A nanobody against a DUF4402 domain-containing protein

The starting design was a 122-residue nanobody that sat with its CDR3 loop stretched along a strand of the target, a DUF4402 domain-containing protein from Alteromonadaceae. Every structure here was a computed model, and every binding outcome a prediction drawn from such models, not a measurement.

The target sequence: MTDNAFSFGKIAVTNNSSVSSIQMSRSGRASATNNIYIIELGTPGVYSLTDMPPYTVINFSANVPAYSSSTIPGTQQFILRAVDMPSSVNTGQAGIAQFTIGGVLETSGLGGTYISPASYNIDLAIDISY

The starting nanobody: QVQLVESGGGSVQPGESLRLSCQASGRLSSLNFMAWYRQAPGKQRELVARINNNGVAEYGDSAWGRFTISRDNTRNTVYLQMTSLNVEDTAVYYCNGFPQRVTPSFGFDDYWGRGTQVTVSS

Backbone model:
Amino acid sequence: MTDNAFSFGKIAVTNNSSVSSIQMSRSGRASATNNIYIIELGTPGVYSLTDMPPYTVINFSANVPAYSSSTIPGTQQFILRAVDMPSSVNTGQAGIAQFTIGGVLETSGLGGTYISPASYNIDLAIDISY
Amino acid sequence: QVQLVESGGGSVQPGESLRLSCQASGRLSSLNFMAWYRQAPGKQRELVARINNNGVAEYGDSAWGRFTISRDNTRNTVYLQMTSLNVEDTAVYYCNGFPQRVTPSFGFDDYWGRGTQVTVSS
């Protein structure tokens, strides 16, 4: 269950001759380097597990795609450099738990253009086991 | 704890070709992205090409159409095939790699080689 979707926000990329990055902490703090400027603050991902066994450790693993996607041809894509998430959570007495996700996104640094306005998406698959 | 060592640099004439190699001391597949950078005298280091574990390659404008990056995870080696070289390609070429991290922290480091010199002169 998604309580708040992960988003790096609305950003401007002014130059792609070198790698630029934006970091979103699990607490919602954002910072950008080089040629990324934050136009609109994003949000960390907030997710709930419900209907789980009580007092159970839930382990996470994630399949992280290399690149963002966009329907706009000719644009550069972003790299999801890192995902910041817990390795596990405990459901406690109620059989529920919440976890948050942050991360680091990078520009390609290979020149070219980030076409705007446009949406860039990364499909992050998270598997659980217990 | 991956060490990267470049080789294959040297002097060539304009129009000639050269193949650079980057040997990894550990398992190359643990590095999701491998790249070649170069730095010419008096210039900033620039990204030339990058390749992921699935073989998807990207190139900077200076390399487009002339250079090919490839990786062979069984030999723990990354290559840069350079063709149609010109004097502006003269630089020290560096191998770079990093894992894509899924961690409870943002700590991560790139791995860098020491570089190999490429000189293009008539």
């Amino acid at each position: 269950m998604t309580d708040n979707a992960f988003s790096f926000g609305k950003i401007a990329v002014t130059n792609n001759s070198s790698v630029s990055s934006i970091q979103m902490s699990r607490s919602g703090r954002a910072s950008a380097t080089n040629n990324i400027y934050i136009i609109e603050l994003g949000t960390p991902g907030v997710y709930s597990l419900t209907d789980m066994p009580p007092y159970t450790v839930i382990n996470f693993s994630a399949n992280v795609p290399a690149y963002s996607s966009s329907t706009i041809p000719g644009t550069q894509q972003f790299i999801l450099r890192a995902v910041d998430m817990p390795s596990s959570v405990n459901t406690g007495q109620a059989g529920i738990a919440q976890f948050t996700i942050g991360g680091v996104l990078e520009t390609s640094g290979l020149g070219g253009t980030y076409i705007s306005p446009a949406s860039y998406n990364i499909d992050l698959a998270i598997d659980i086991s217990y | 704890q991956v060490q990267l060592v470049e080789s294959g640099g040297g002097s060539v004439q304009p129009g000639e070709s050269l193949r650079l190699s980057c040997q990894a001391s550990g398992r190359l597949s643990s590095l999701n992205f491998m790249a070649w950078y170069r730095q010419a005298p008096g210039k900033q280091r620039e990204l030339v090409a990058r390749i992921n574990n699935n073989g998807v390659a990207e190139y900077g404008d200076s390399a487009w159409g002339r250079f090919t990056i490839s990786r062979d995870n069984t030999r723990n080696t990354v290559y840069l095939q350079m063709t149609s070289l010109n004097v502006e390609d003269t630089a020290v070429y560096y191998c770079n790699g990093f894992p894509q991290r899924v961690t409870p922290s943002f700590g991560f480091d790139d791995y860098w080689g020491r570089g190999t010199q490429v000189t293009v002169s008539s």

Residues are numbered sequentially along each chain, not by an antibody scheme. In the binder's CDR3, Arg101 and Thr103 paired backbone to backbone with the target's Arg81, Val83 and Met85, much as neighbouring strands do in a sheet. The binder's Phe106 and Phe108 lay on the adjoining strand surface, and its Asp110 formed a salt bridge with the target's Arg81. Nearby, CDR1, CDR2 and the framework residue Leu47 met the target loops carrying Tyr67, Ser108 and Leu110. Each new design was made from the best one so far, the working design, and compared with it.

Design 1. When F106G was introduced, the predicted verdict for binding was a large impairment. The binder's Phe106, in CDR3, had rested on the target's Gln23, Ser25, Asp84, Gly103 and Val104, and with glycine there the complex could not be modelled reliably. Removing the ring probably left this patch uncovered and cost the loop an anchor.

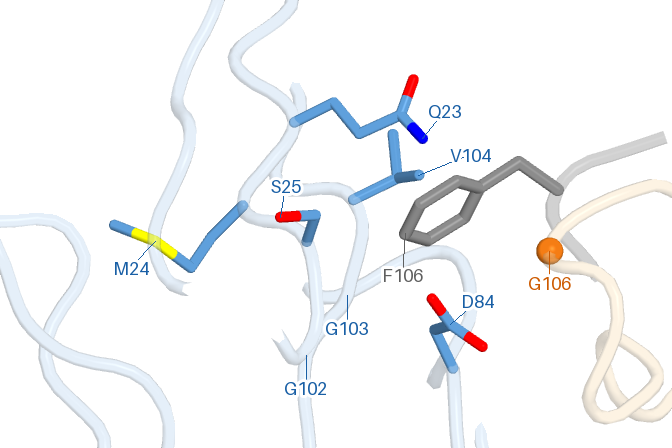
F106G is shown by the target's Gln23, Ser25, Asp84 and Val104, with the old side chain gray, the new residue orange and the target's residues blue. Here and below, any dashes link polar atoms that lie close in one sampled model; the text follows the consensus of the predictions, so the two can differ.

Design 2. Next came the T103G variant, and its predicted binding was stronger than that of the working design. The binder's Gly103 kept the backbone hydrogen bonds that threonine had made with the target's Val83 and Met85, while the binder's Asn52 eased away from the target's Tyr67. No new contact explained the gain, though glycine may have let the loop settle more comfortably. T103G was carried forward.

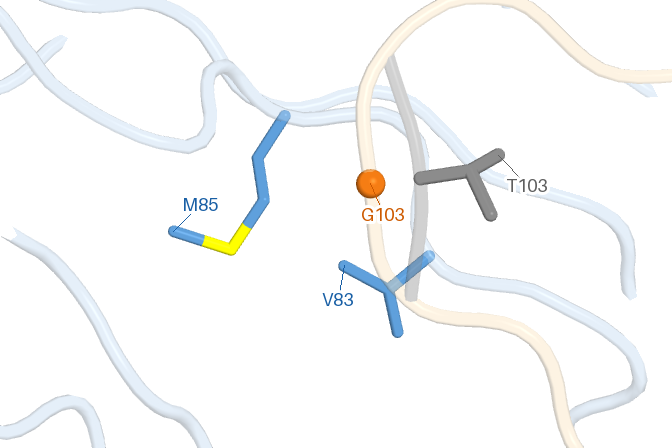
T103G is shown with the target's Val83 and Met85.

Design 3. Introduced into the binder, S105G improved the predicted affinity. Serine at this CDR3 position had only grazed the target's Asp84, whereas glycine made a hydrogen bond to it through its backbone. Relative to the working design, the neighbouring Phe106 also picked up contact with the target's Ser25 and Gly103. Glycine can adopt backbone angles that are costly for other residues, which plausibly allowed the closer fit. S105G joined the working design.

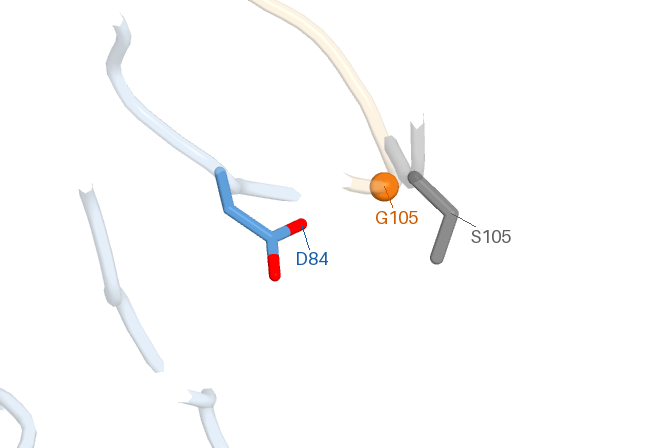
S105G is shown with the target's Asp84.

Design 4. Predicted affinity for the Q100W variant went down sharply. The binder's Gln100, in CDR3, had leaned on the target's Val64 and hydrogen bonded to the backbone of its Pro65 and Leu80. The tryptophan variant found no dependable placement. A slim side chain ending in an amide can reach backbone groups in a narrow space, and a rigid indole was probably too large to do the same.

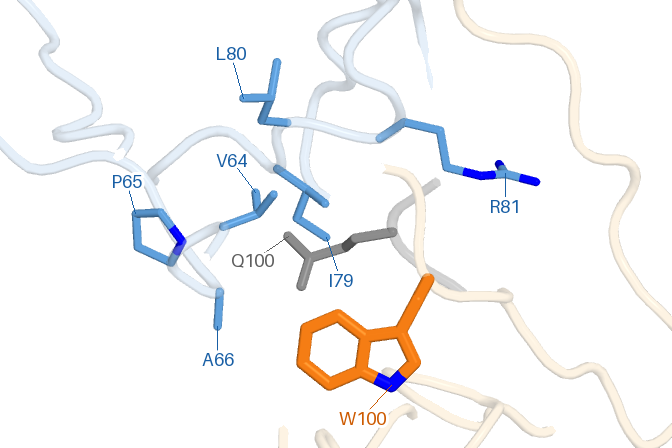
Q100W, laid onto the earlier design's pose, is shown with the target's Val64, Pro65 and Leu80.

Design 5. For N52Q+G103D+F108Y, the prediction was a steep decline from the working design. Beforehand, the binder's Asn52 in CDR2 had brushed the target's Ala66 and Tyr67, its Gly103 had paired with the target strand, and its Phe108 had covered the target's Arg81, Ala82 and Val104. Afterwards the binding position was uncertain. Aspartate at 103 would have put a negative charge close to the target's Asp84, but any of the three mutations could have been responsible.

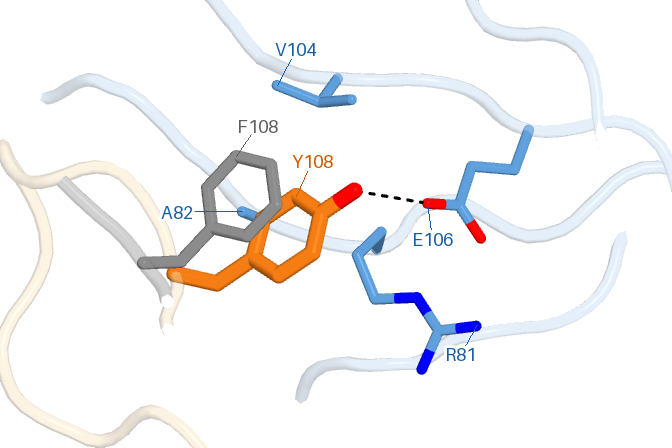
F108Y is shown with the target's Arg81, Ala82, Val104 and Glu106.

Design 6. With R101Y+G103R+F106I in place, binding was predicted to be impaired. The binder's new Tyr101 and Arg103 preserved the backbone pairing with the target's Arg81, Val83 and Met85. Its Ile106 still touched the target's Gln23, Asp84 and Val104, but no longer reached Met24, Ser25 or Gly103 as phenylalanine had. Isoleucine branches close to the backbone and may have suited this patch poorly, although the other two mutations could also have contributed.

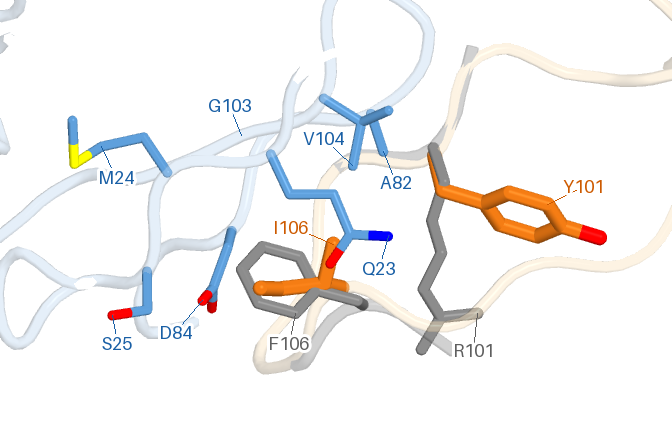
F106I and R101Y are shown with the target's Gln23, Ser25, Ala82, Asp84 and Val104.

Design 7. The R50H+Q100S+P104Q variant was assessed next, and its predicted binding was far weaker than that of the working design. The binder's Arg50, in CDR2, had lain against the target's Ile79 and hydrogen bonded to the backbone of its Ser108. Gln100 had made its own bonds to target backbone, while Pro104 in CDR3 had only skimmed the surface. No trustworthy complex emerged. Shortening two hydrogen-bonding side chains was a likely cause, though loss of the proline's stiffness could not be excluded.

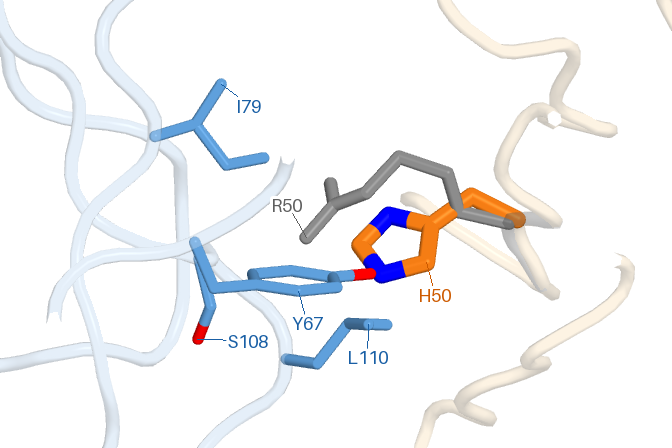
R50H, laid onto the earlier design's pose, is shown with the target's Tyr67, Ile79, Ser108 and Leu110.

Design 8. Introduced on its own, R50S severely compromised the predicted affinity. The binder again had no settled position, and this time a single mutation was enough. Arginine had offered a long stem to the target's Ile79 and a hydrogen-bond donor to the backbone of its Ser108. Serine was presumably too short to serve either partner.

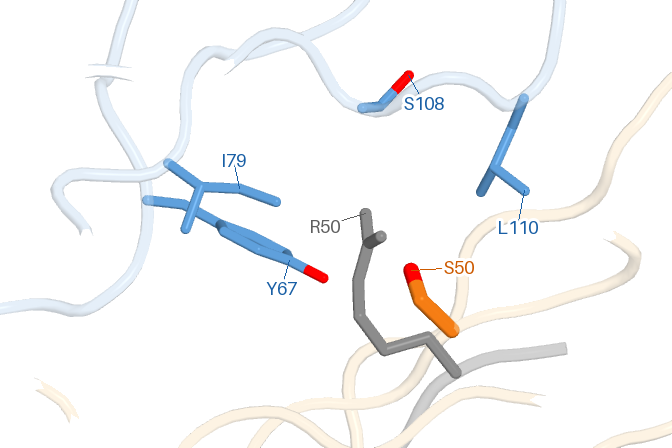
R50S is shown with the target's Tyr67, Ile79, Ser108 and Leu110.

Design 9. Predicted affinity for the F106L variant went up. The binder's Leu106 held the target's Gln23, Ser25, Asp84, Gly103 and Val104, giving up only Met24. So the site did not require an aromatic ring, and read alongside the glycine result, it seemed to favor a hydrophobic side chain of moderate size. The contacts alone did not show why leucine did better than phenylalanine. F106L was carried forward.

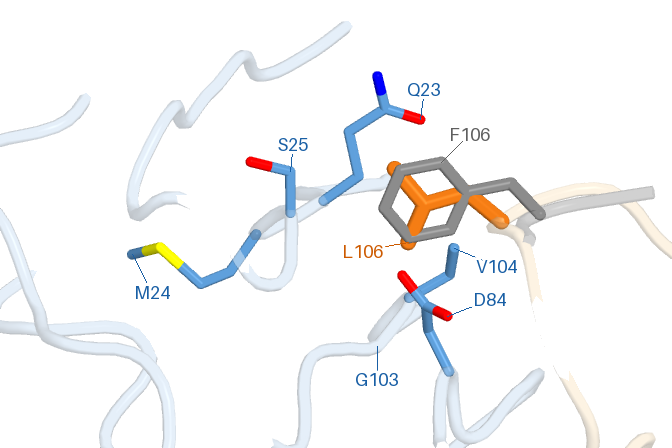
F106L is shown with the target's Gln23, Met24, Ser25, Asp84, Gly103 and Val104.

Design 10. The forecast for R50Q+P104F+F108E was a large decline from the working design. These mutations shortened the binder's link to the target's Ile79 and Ser108, put a ring in place of a lightly touching proline, and set a carboxylate where Phe108 had covered the target's Arg81, Ala82 and Val104. The model could not place the binder with confidence. Losing Arg50 might have sufficed, given R50S, but the effects were not separated.

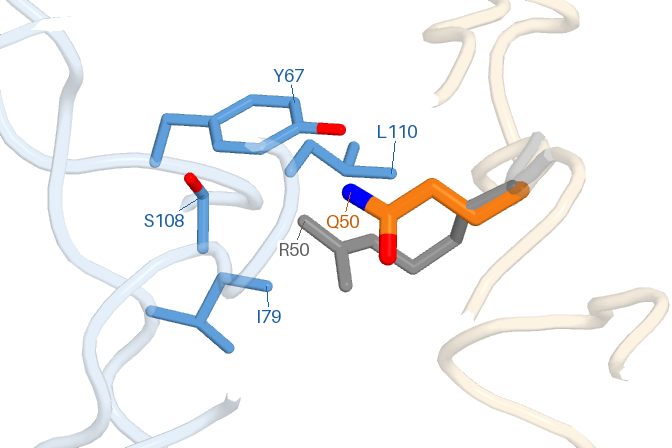
R50Q, laid onto the earlier design's pose, is shown with the target's Tyr67, Ile79, Ser108 and Leu110.

Design 11. When E58Y+V102I+F108Q was introduced, the computed verdict was a large impairment. In the binder's CDR2, Tyr58 stayed against the target's Tyr67 and Leu110 but lacked the glutamate's hydrogen bond to Tyr67. In CDR3, Ile102 kept the target's Met85 and traded Ala62 and Val83 for Val64. Gln108 lost the target's Ala82, and the unchanged Leu106 slipped off its Gln23. The fit had loosened in several places, so no one mutation could be blamed.

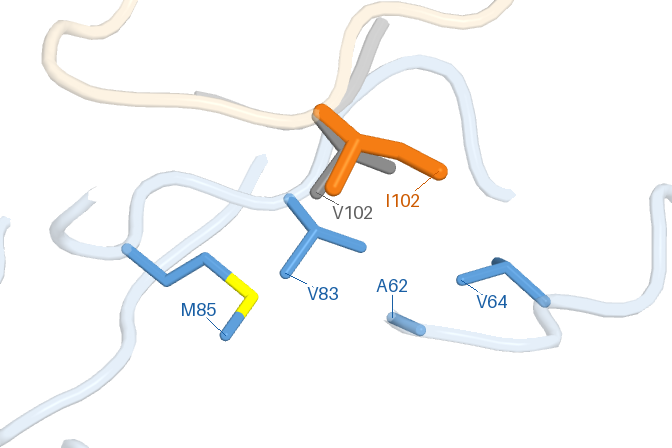
V102I is shown with the target's Ala62, Val64, Val83 and Met85.

Design 12. The F33W variant came next, with predicted binding much weaker than that of the working design. Tryptophan at this CDR1 position touched the same target residues as phenylalanine had: Ala66, Tyr67 and Ile79. The contacts therefore did not account for the drop. One possibility was that the larger ring crowded a space that phenylalanine already filled well.

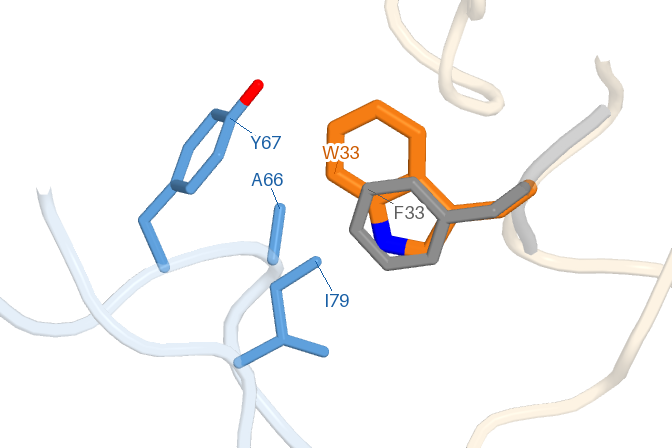
F33W is shown with the target's Ala66, Tyr67 and Ile79.

Design 13. Placed in the binder, E58D left the predicted affinity essentially conserved. The shorter aspartate no longer rested against the target's Tyr67, but it still hydrogen bonded to that residue and still touched Leu110. This suggested that the carboxylate mattered more than the length of its stem. With nothing gained, the working design kept Glu58.

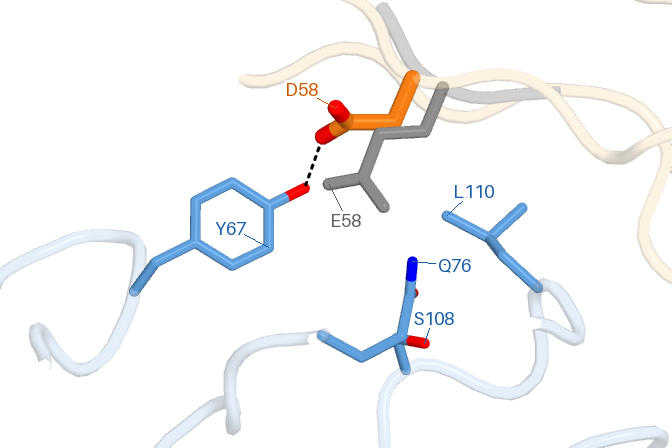
E58D is shown with the target's Tyr67, Ser108 and Leu110.

Design 14. Predicted affinity for the N32D+V56K+R101K variant rose. The binder's position 32, in CDR1, had no lasting contact before or after. In CDR2, Lys56 lay against the target's Tyr67, which valine had not been steadily touching in the working design. Lys101 kept the backbone pairing with the target's Arg81 and Val83 and added contact with its Ala82, while the binder's Pro99 gained a backbone hydrogen bond to Arg81. Lysine's flexible hydrocarbon stem may have helped at either site, but the credit belonged to the set, and all three mutations were kept.

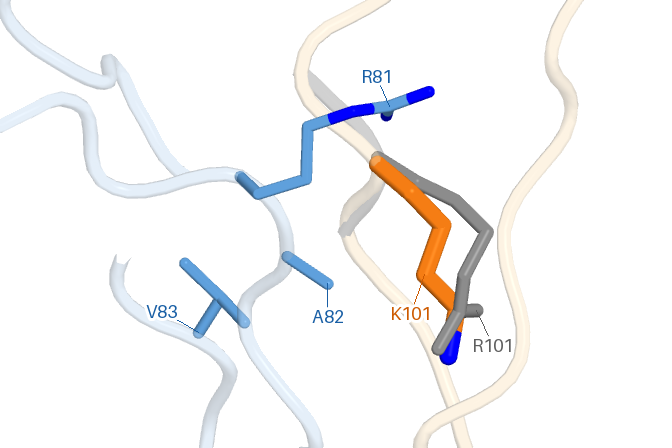
R101K is shown with the target's Arg81, Ala82 and Val83.

Design 15. For F108T, the prediction showed no real departure from the working design. The binder's Thr108 touched the target's Arg81 but no longer its Ala82 or Val104, and the backbone bond from the binder's Pro99 to Arg81 disappeared. Apparently these contacts contributed little, which made position 108 a less convincing culprit in the earlier combinations. The working design retained Phe108.

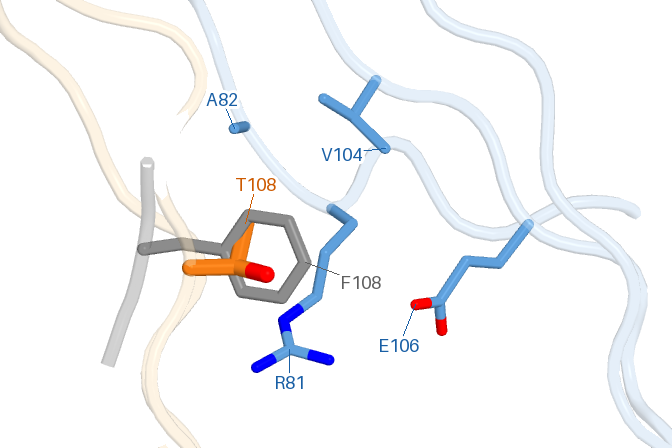
F108T is shown with the target's Arg81, Ala82, Val104 and Glu106.

Design 16. Once N52L+F98D+L106Y was introduced, the expected result for binding was a severe impairment. The binder's Asn52 had been at the fringe of the target's Ala66 and Tyr67, its Phe98 in CDR3 had lain on the target's Arg81, and its Leu106 had covered the patch around the target's Val104. The variant gave no reliable arrangement. Losing the ring against Arg81 or adding a hydroxyl-bearing ring at 106 might have hurt, but this design could not distinguish among the three mutations.

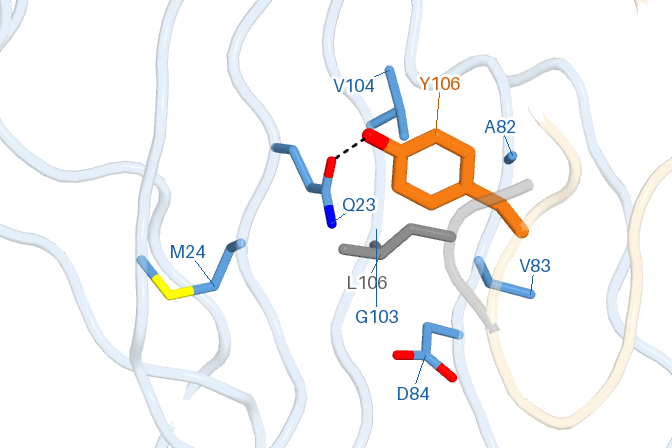
L106Y is shown with the target's Gln23, Met24, Asp84, Gly103 and Val104.

Design 17. Here N52L was assessed alone, and its predicted binding was far weaker than that of the working design. The binder's Leu52 pressed on the target's Ala66 and Tyr67, which asparagine had only brushed, so closer contact did not explain the result. The small polar residue may have supported the shape of CDR2 or left room for the target loop. This mutation alone could have accounted for the previous design's decline.

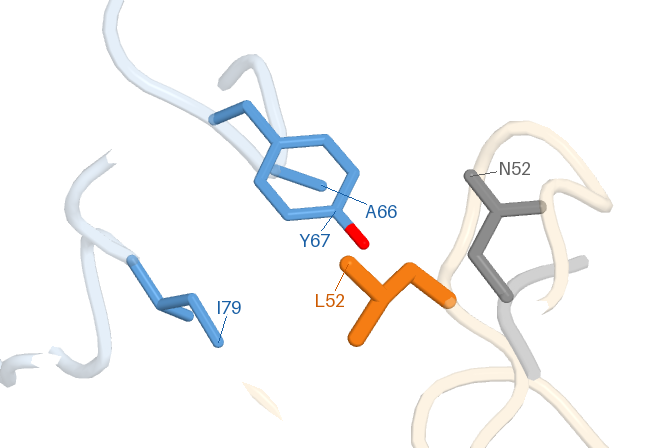
N52L is shown with the target's Ala66, Tyr67 and Ile79.

Design 18. Introduced into the binder, P99K greatly compromised the predicted affinity. The binder's Pro99, in CDR3, had made a backbone hydrogen bond to the target's Arg81, and with lysine the docking became uncertain. That bond had vanished harmlessly with F108T, so its loss was an unlikely explanation. More plausibly, proline held the loop in shape, or lysine brought an unwelcome positive charge near Arg81.

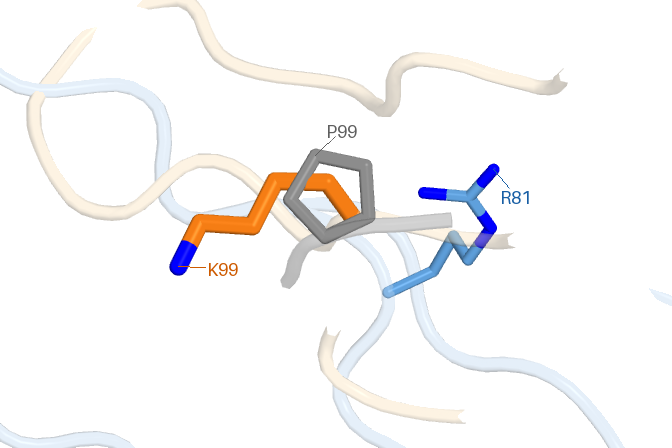
P99K, laid onto the earlier design's pose, is shown with the target's Arg81.

The best design overall was design 14, which carried N32D+V56K+R101K+T103G+S105G+F106L. It was predicted to bind far better than the starting nanobody, and its interface was modelled with confidence.

Its sequence: QVQLVESGGGSVQPGESLRLSCQASGRLSSLDFMAWYRQAPGKQRELVARINNNGKAEYGDSAWGRFTISRDNTRNTVYLQMTSLNVEDTAVYYCNGFPQKVGPGLGFDDYWGRGTQVTVSS

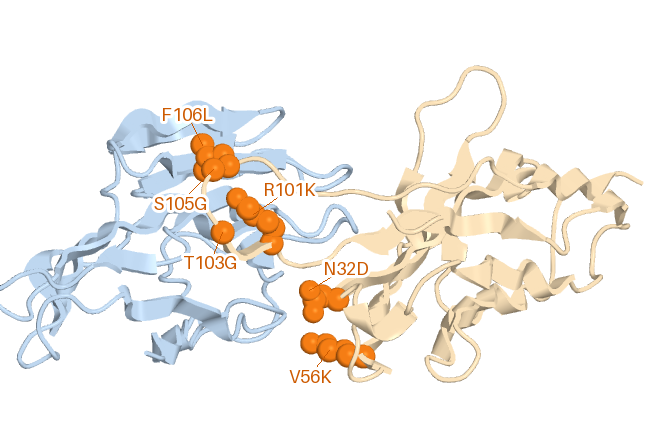
The whole final complex is shown with the target pale blue, the binder pale orange and the side chains that differ from the start as orange spheres.

So what did this target want from a binder? The predictions favored a CDR3 that paired its backbone with the target from Arg81 to Met85, with glycine at binder positions 103 and 105 and proline at 99. They favored a slim hydrogen-bonding glutamine at 100, reaching the backbone of the target's Pro65 and Leu80, and a hydrophobic side chain at 106, with leucine the best of those tried. The binder's Phe98 and Asp110 stayed against the target's Arg81, though neither was tested alone, and position 108 tolerated threonine.

Outside CDR3, the predictions favored the binder's long Arg50 for the target's Ile79 and Ser108. Around the target's Tyr67, they favored phenylalanine at binder position 33, a small polar asparagine at 52 and either acidic residue at 58. Lysines at 56 and 101 were favored as a group with Asp32. The changes to avoid, on these predictions, were tryptophan at 33 or 100, leucine at 52, lysine at 99, and stripping back the side chain at 50 or 106.